The target is a molecular chaperone from Lachnospiraceae.

Target sequence: MTRLTKYEKETIILTNEEDDFWNVFTYNKGLQRRFMSFAEQYPENCRFKSQNNEGGMTFEIDKGRLSVRLTAPYTADRKKAASNNAKSHGLNSQRNKIKVEDQTYYE

Starting minibinder: SLKEKYRRKVGELIVIYGDDNPYELLTFEEVEDNYEEYRPFIERLLERAEKRNYDEVIRERFKLFLEYFEFLKAEREQ

Computed backbone of the complex, before any changes:
């Protein structure tokens, strides 16, 4: 079985104004466990949709049940160094690190 | 309007790679001024999503981004 490279192990989050849920696709095992657990506990707010042959999972999660935070880099003065690294990956769109968090419901 | 319809449906996209936490964030403000720069990125995402059979909702959203880019291009050429 061929293993996915780190560039193929993506997490994709889609939101828009029209839908009352987010779509999340992820290969990340930690996120998969968290989303599966949340969907099992709260099936009306989070739903497993599908899994591809490489084990990537797709979920729907209602707005308000997931938050995404953008965190500033440690120093703004390092923008020039970041731009050199971005050229090796294509786009100059990596200005901030993003932490993807799923909220754990405590009851 | 048709542009508002696209904006509501296309929305926003976050892509996170591996455990190094590089990411791509695509917002409407950045797209409207830079869609030619982002077109190859979305095309690559769609190609991977189709090759690897990601959920249809994911693949269709990438196609919608590309439709929106064509709309923006046509709008500017008026």
């Amino acid at each position: 079985m061929t293993r996915l490279t780190k560039y193929e192990k993506e997490t994709i989050i889609l939101t828009n104004e029209e839908d009352d849920f987010w779509n999340v696709f992820t290969y990340n095992k930690g996120l998969q466990r968290r989303f599966m657990s949340f969907a099992e506990q709260y099936p009306e707010n989070c739903r497993f949709k599908s899994q591809n042959n490489e084990g990537g999972m797709t979920f729907e999660i209602d707005k308000g049940r997931l938050s995404v935070r953008l965190t500033a880099p440690y120093t703004a003065d390092r923008k020039k160094a970041a731009s050199n690294n971005a050229k090796s990956h294509g786009l100059n769109s990596q200005r901030n690190k993003i932490k993807v968090e799923d909220q754990t419901y405590y009851e | 309007s048709l542009k508002e319809k696209y904006r509501r449906k296309v929305g926003e996209l976050i892509v996170i790679y591996g455990d190094d936490n590089p990411y791509e964030l695509l917002t409407f403000e950045e797209v409207e001024d830079n869609y030619e720069e982002y077109r190859p990125f979305i095309e690559r995402l769609l190609e991977r999503a189709e090759k690897r059979n990601y959920d249809e909702v994911i693949r269709e959203r990438f196609k919608l981004f590309l439709e929106y880019f064509e709309f923006l291009k046509a709008e500017r050429e008026q």

Every structure here was computed rather than measured, and each statement about binding is a prediction drawn from a modelled interface.

## Step 1: L13E+F41L+D55L

With L13E+F41L+D55L, predicted binding was far weaker, and the starting design stayed. Binder Leu13, in the first strand, had rested against target Leu14, Phe41 against target Leu91, and Asp55 had hydrogen-bonded to target Ser50. The mutant could not be placed reliably. Charging a hydrophobic contact and removing a polar partner are both plausible costs.

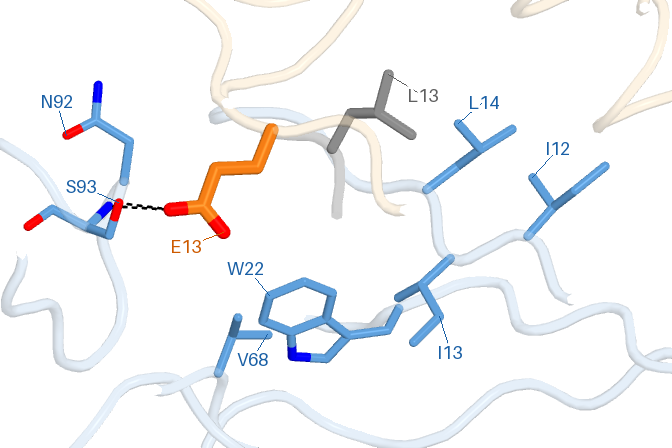
L13E beside target Ile12, Ile13 and Leu14, with the old side chain gray, the new one orange and target residues blue. These views use one predicted model apiece and draw its polar contacts as dashes; the description keeps to bonds found in a majority of the models.

## Step 2: V10L+L13S+V57G

V10L+L13S+V57G was expected to hurt severely and was dropped. Binder Val10 had only grazed the target, whereas Leu13 met target Leu14 and Val57 met target Asn23. Again, no dependable complex emerged. Losing Leu13 was common to both steps, although glycine at 57 could also have loosened the binder's fourth helix.

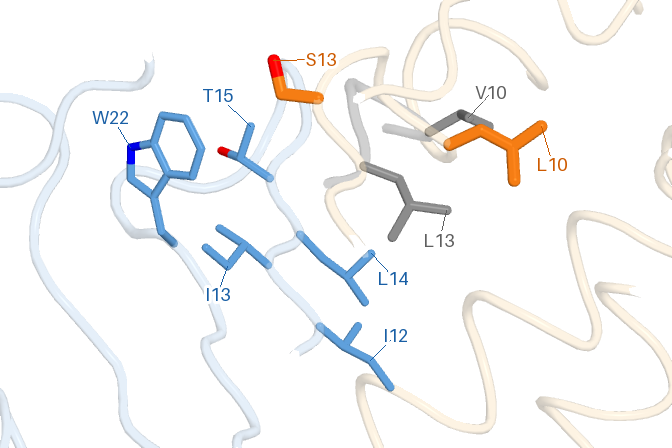
L13S and V10L with target Ile12, Ile13, Leu14 and Thr15.

## Step 3: K9R+Y17N+P22S

The modelled interface improved with K9R+Y17N+P22S, which became the best design so far. Binder Arg9 kept the lysine's contacts with target Asn16 and Glu18. Asn17 gave up the tyrosine's packing against target Glu10, while Ser22 gained a hydrogen bond to target Arg95. Nearby, binder Asp20 lost its salt bridge to target Lys6 as binder Asp19 settled against target Lys6 and Tyr7. This loop rearrangement may have mattered, but no single mutation can take the credit.

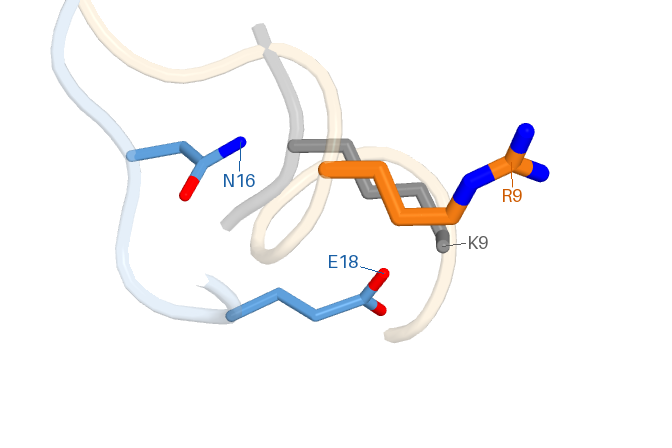
K9R next to target Asn16 and Glu18.

## Step 4: E32D

E32D left predicted affinity essentially unchanged and was not kept. Neither acid made a lasting contact with the target from this position in the binder's second helix, so shortening the side chain while keeping its charge presumably disturbed little.

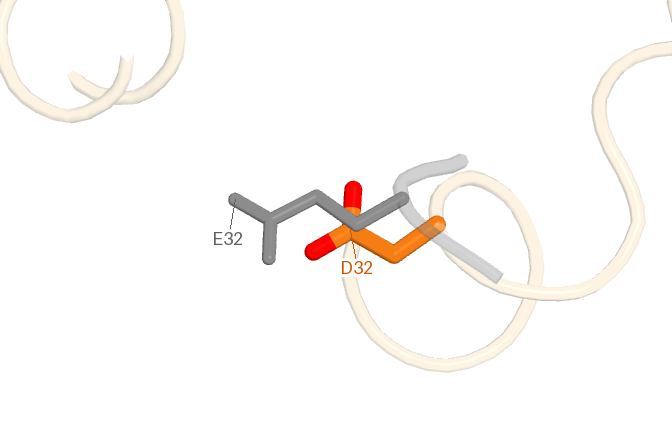
E32D, with no target residue near enough to be drawn.

## Step 5: G18Q

Predicted binding held steady with G18Q, so glycine stayed. Binder Gly18 had only brushed the target. Glutamine lay against target Lys9, Tyr27 and Asn28 and formed hydrogen bonds with the backbones of Lys9 and Asn28. There was evidently room for a side chain, but the added contacts brought no net predicted gain.

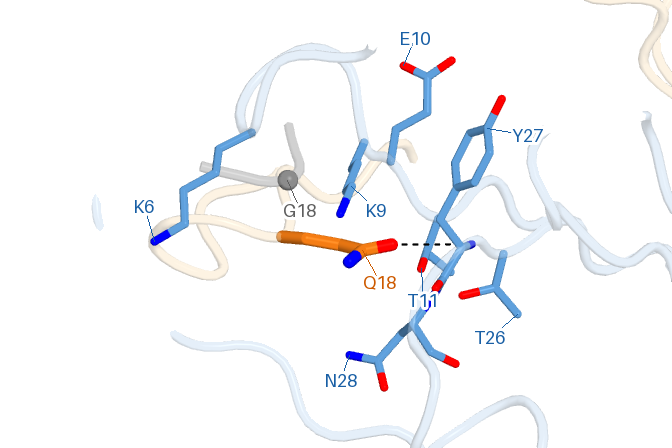
G18Q among target Lys9, Tyr27, Asn28 and their neighbours.

## Step 6: E12I+N17K+D19E

E12I+N17K+D19E made no appreciable difference to predicted affinity and was set aside. Binder Ile12 retained the main-chain bond to target Thr15 and added packing there. Lys17 found no stable partner, and Glu19 only skimmed target Tyr7, where the aspartate had packed. Binder Arg61 also lost contacts with target Thr15 and Asn16, so gains and losses may have cancelled.

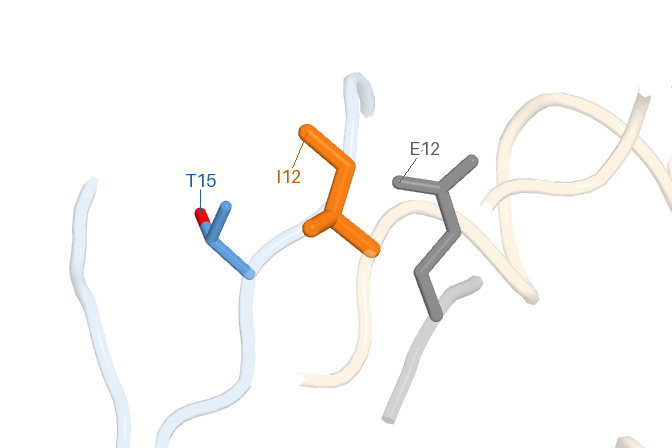
E12I beside target Thr15.

## Step 7: D19E

Made alone, D19E was predicted to bind more tightly and was carried forward. Binder Glu19 lay against target Lys6 and Tyr7 as the aspartate had, but neighbouring Gly18 gained a main-chain hydrogen bond to target Tyr7. The extra methylene may have let the loop sit in a better position for that bond, which had not appeared alongside the other mutations of step 6.

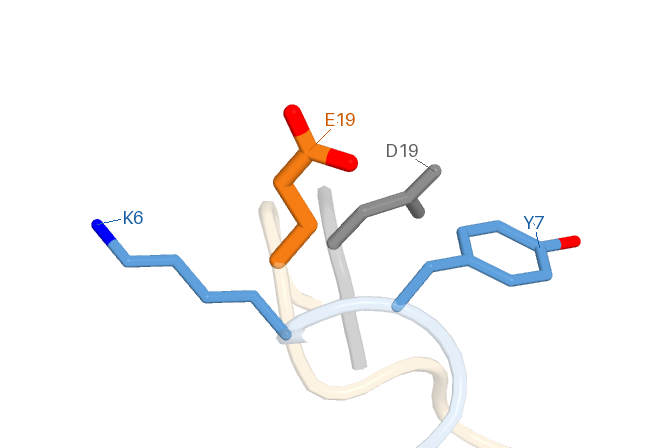
D19E with target Lys6 and Tyr7.

## Step 8: L25E

Predicted affinity fell with L25E, and leucine was retained. Binder Leu25, in the second strand, had no persistent target contact, and glutamate only just reached target Leu70. The contacts explain little here; perhaps the leucine supported the binder's own fold.

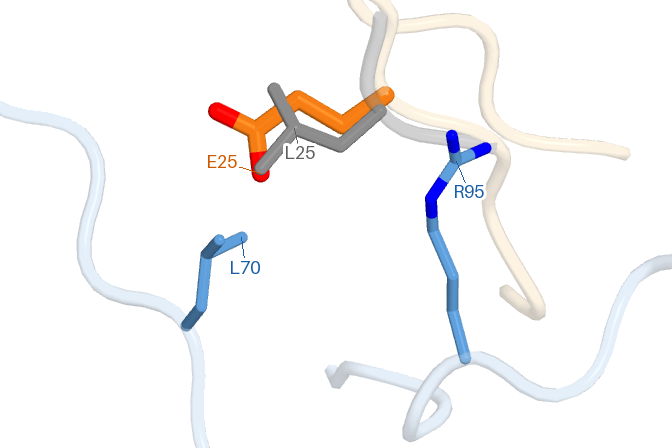
L25E near target Leu70 and Arg95, with the old binder laid onto the new pose.

## Step 9: L25E+Y35P+E47A

The modelled interface deteriorated with L25E+Y35P+E47A, which was discarded. Binder Glu25 now made a backbone hydrogen bond to target Lys97, while positions 35 and 47 stayed out of steady contact. L25E had already been unfavourable alone and could account for the result, though proline might also have disturbed the third helix.

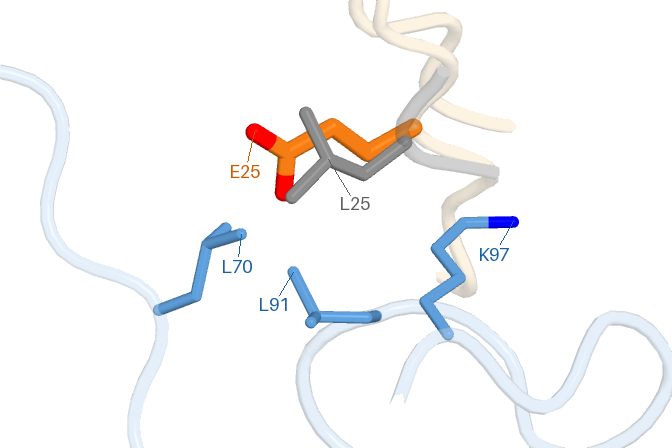
L25E with target Leu70, Leu91 and Lys97, the old binder superposed on the new pose.

## Step 10: E24I

E24I was expected neither to help nor to hurt, and was not adopted. Neither side chain engaged the target from this second-strand position. Elsewhere, binder Lys51 came to rest against target Met1, without evident benefit.

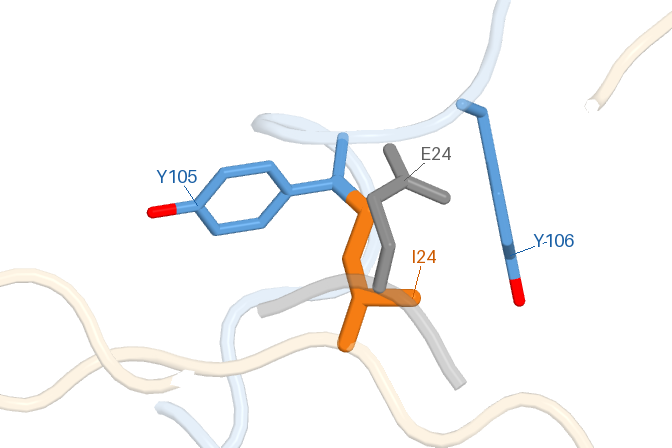
E24I with target Tyr105 and Tyr106.

## Step 11: I14G

I14G caused a large fall in predicted affinity and was rejected. The main-chain bond from binder position 14 to target Ile13 survived, but farther along, binder Gly18 and Glu19 both lost their hold on target Tyr7. Branched isoleucine favours an extended strand and glycine is very flexible, so the side chain probably helped keep the strand and following loop in place.

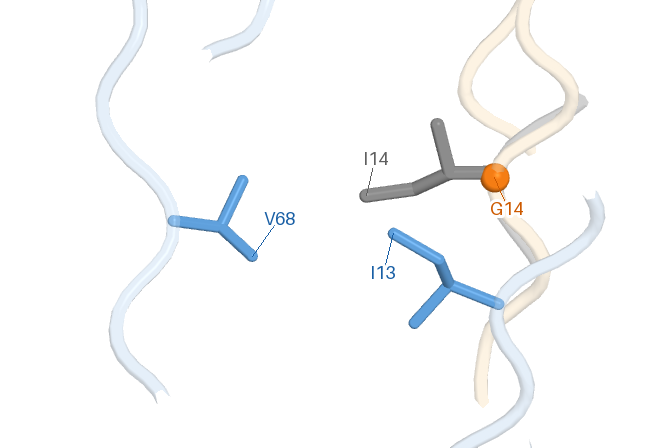
I14G beside target Ile13 and Val68.

## Step 12: I14V+Y23K+R52H

The I14V+Y23K+R52H variant was predicted to bind much more weakly and went no further. Binder Val14 kept the bond to target Ile13, but Lys23 lost the tyrosine's contact with target Leu70. His52 made a hydrogen bond to target Glu54 in place of arginine's salt bridge and no longer reached target Leu4. Binder Val15 and Gly18 also let go of target Ile12 and Tyr7, respectively. Any of these losses could have contributed.

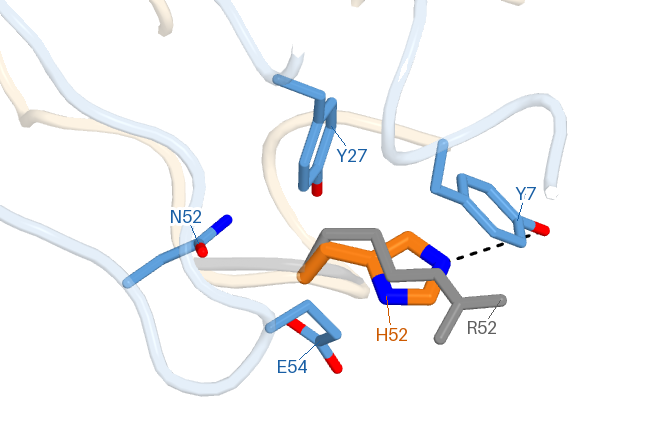
R52H with target Tyr7, Tyr27, Asn52 and Glu54, the old binder overlaid on the new pose.

## Step 13: R8A+R9D+E19H

With R8A+R9D+E19H the modelled interface deteriorated sharply, leaving the step 7 design in place. Binder Ala8 kept its backbone bonds to target Glu17 and Glu18 but lost arginine's packing, and Asp9 put a negative charge close to target Glu18. His19 held target Lys6 but not Tyr7, and binder Gly18 switched its bond from target Tyr7 to Lys9. Repulsion at the acidic patch is a likely cost, though it cannot be separated from the loop shift.

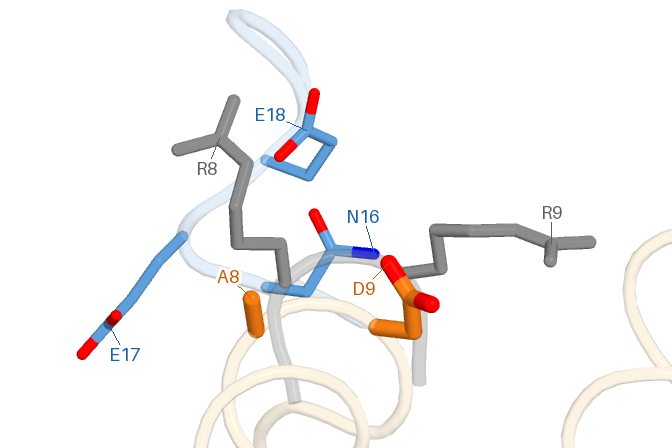
R8A and R9D with target Asn16, Glu17 and Glu18.

## Step 14: E12K+E19D+F28D

Predicted binding was weaker with E12K+E19D+F28D, so none was kept. Binder Lys12 preserved the backbone bond to target Thr15, and position 28 remained without a steady target partner. Binder Asp19 merely grazed target Lys6, and Gly18 lost its bond to target Tyr7. That fits a reversal of step 7, although removing Phe28 may also have affected the binder's fold.

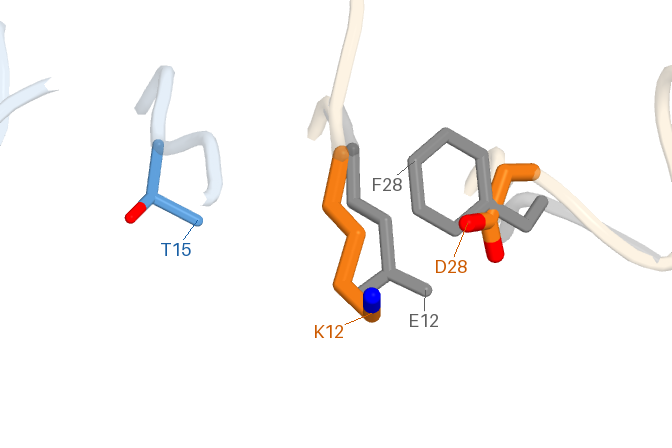
E12K and F28D with target Thr15, the old binder laid onto the new pose.

## Step 15: E12T+E30K+D55N

Predicted affinity rose with E12T+E30K+D55N, making this the best design so far. Binder Thr12 kept the bond to target Thr15, Lys30 had no stable target contact, and Asn55 met target Ser50 and Thr58 as the aspartate had. Binder Val57 even lost touch with target Asn23, so the contacts do not explain the gain. Threonine suits strands, and each mutation removed a negative charge, but neither effect was isolated.

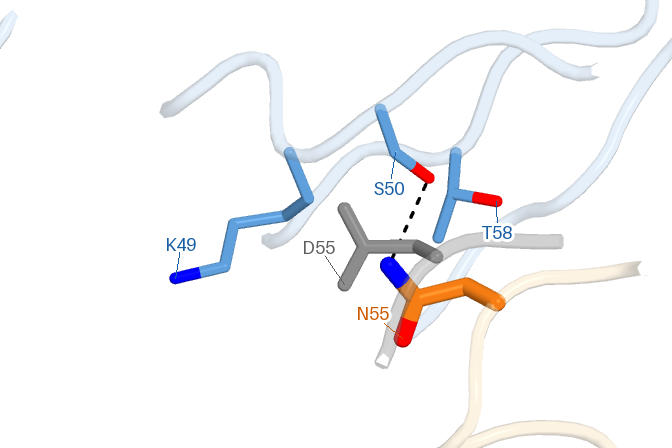
D55N with target Lys49, Ser50 and Thr58.

## Step 16: S22E

S22E was expected to hurt, and serine stayed. Binder Ser22 had lightly touched target Gln94 and Asn96, whereas glutamate found no lasting partner. Binder Gly18 and Glu19 lost their grip on the target's Lys6 and Tyr7 segment. That apparently outweighed new contacts elsewhere, including a salt bridge from binder Arg52 to target Glu8.

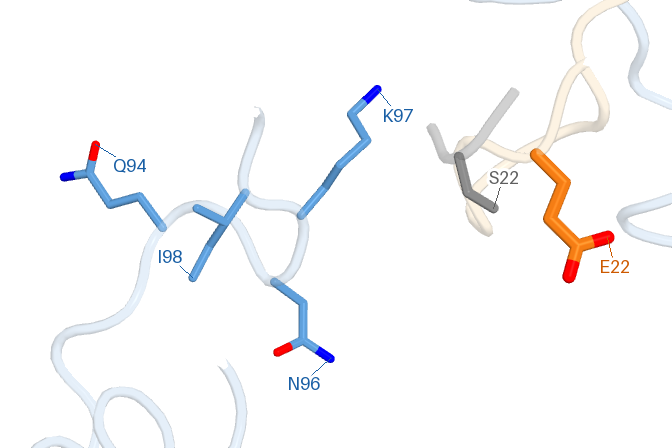
S22E near target Gln94, Asn96, Lys97 and Ile98.

## Step 17: G18S+E19V+N21D

G18S+E19V+N21D was predicted to bind more weakly and was dropped. Binder Ser18 bonded to the backbones of target Lys6 and Lys9 in place of glycine's bond to Tyr7. Val19 still lay against target Lys6 and Tyr7, and Asp21 scarcely reached target Asn96. Binder Asn17 also parted from target Tyr7, suggesting a less favourable seating of the loop.

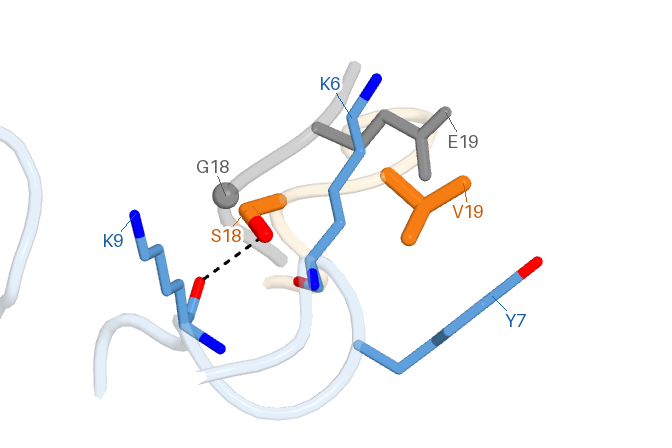
G18S and E19V with target Lys6, Tyr7 and Lys9.

## Step 18: E19L+R52E+Y54H

Predicted binding was about the same with E19L+R52E+Y54H, which was not carried forward. Binder Leu19 maintained the packing against target Lys6 and Tyr7. Glu52 lost the salt bridge to target Glu54 but gained hydrogen bonds to target Tyr27 and Asn53. His54 kept target Phe25 and bonded to target Asn52, giving up target Glu10, Ile12 and Tyr27. The new network seems to have compensated for the old.

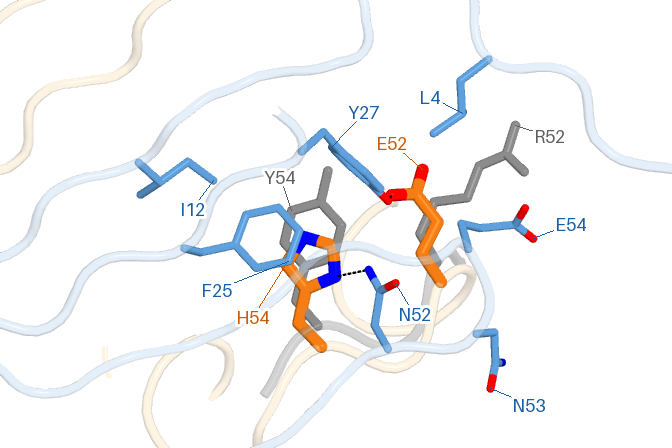
R52E and Y54H among target Phe25, Tyr27, Asn52, Asn53 and Glu54.

## The best design and what the target wants

The step 15 design was the best overall. It carried K9R+E12T+Y17N+D19E+P22S+E30K+D55N and was predicted to bind far more tightly than the start, through a confidently modelled interface.

Final sequence: SLKEKYRRRVGTLIVINGEDNSYELLTFEKVEDNYEEYRPFIERLLERAEKRNYNEVIRERFKLFLEYFEFLKAEREQ

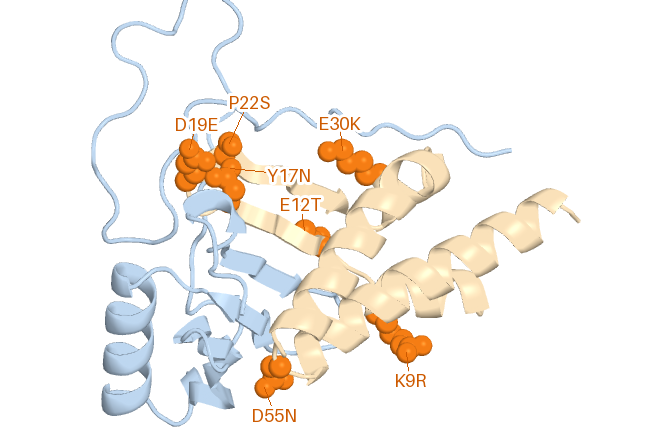
The final complex, with the target pale blue, the binder pale orange and side chains that differ from the start as orange spheres.

The predictions favour a binder strand whose positions 12, 14 and 16 pair through their backbones with target Thr15, Ile13 and Thr11. Position 12 kept that pairing with varied side chains, whereas position 14 favoured isoleucine strongly over glycine. Hydrophobic binder Leu13, Val15, Ile58 and Phe62 covered the patch formed by target Ile12, Leu14 and Phe25, and binder Tyr23 met target Leu70, though none of these was tested alone.

At one end of the strand, the models favour long, basic side chains at binder positions 8 and 9, beside target Glu17 and Glu18. At the other, they favour a loop seated on target Lys6 and Tyr7, with glutamate over aspartate at binder position 19; leucine there was tolerated in combination. Loss of the bond between binder Gly18 and target Tyr7 repeatedly accompanied weaker predicted binding. Around this core, binder Arg48 and Arg61 formed salt bridges with target Glu10 and Asp19, and polar Asn55 bonded to target Ser50, while binder positions 52 and 54 accepted an alternative polar network.

The predictions argue against glycine at binder position 14 and glutamate at 22 or 25. Less certainly, because they came with other mutations, they also argue against an acid at 9 or a polar residue at 13.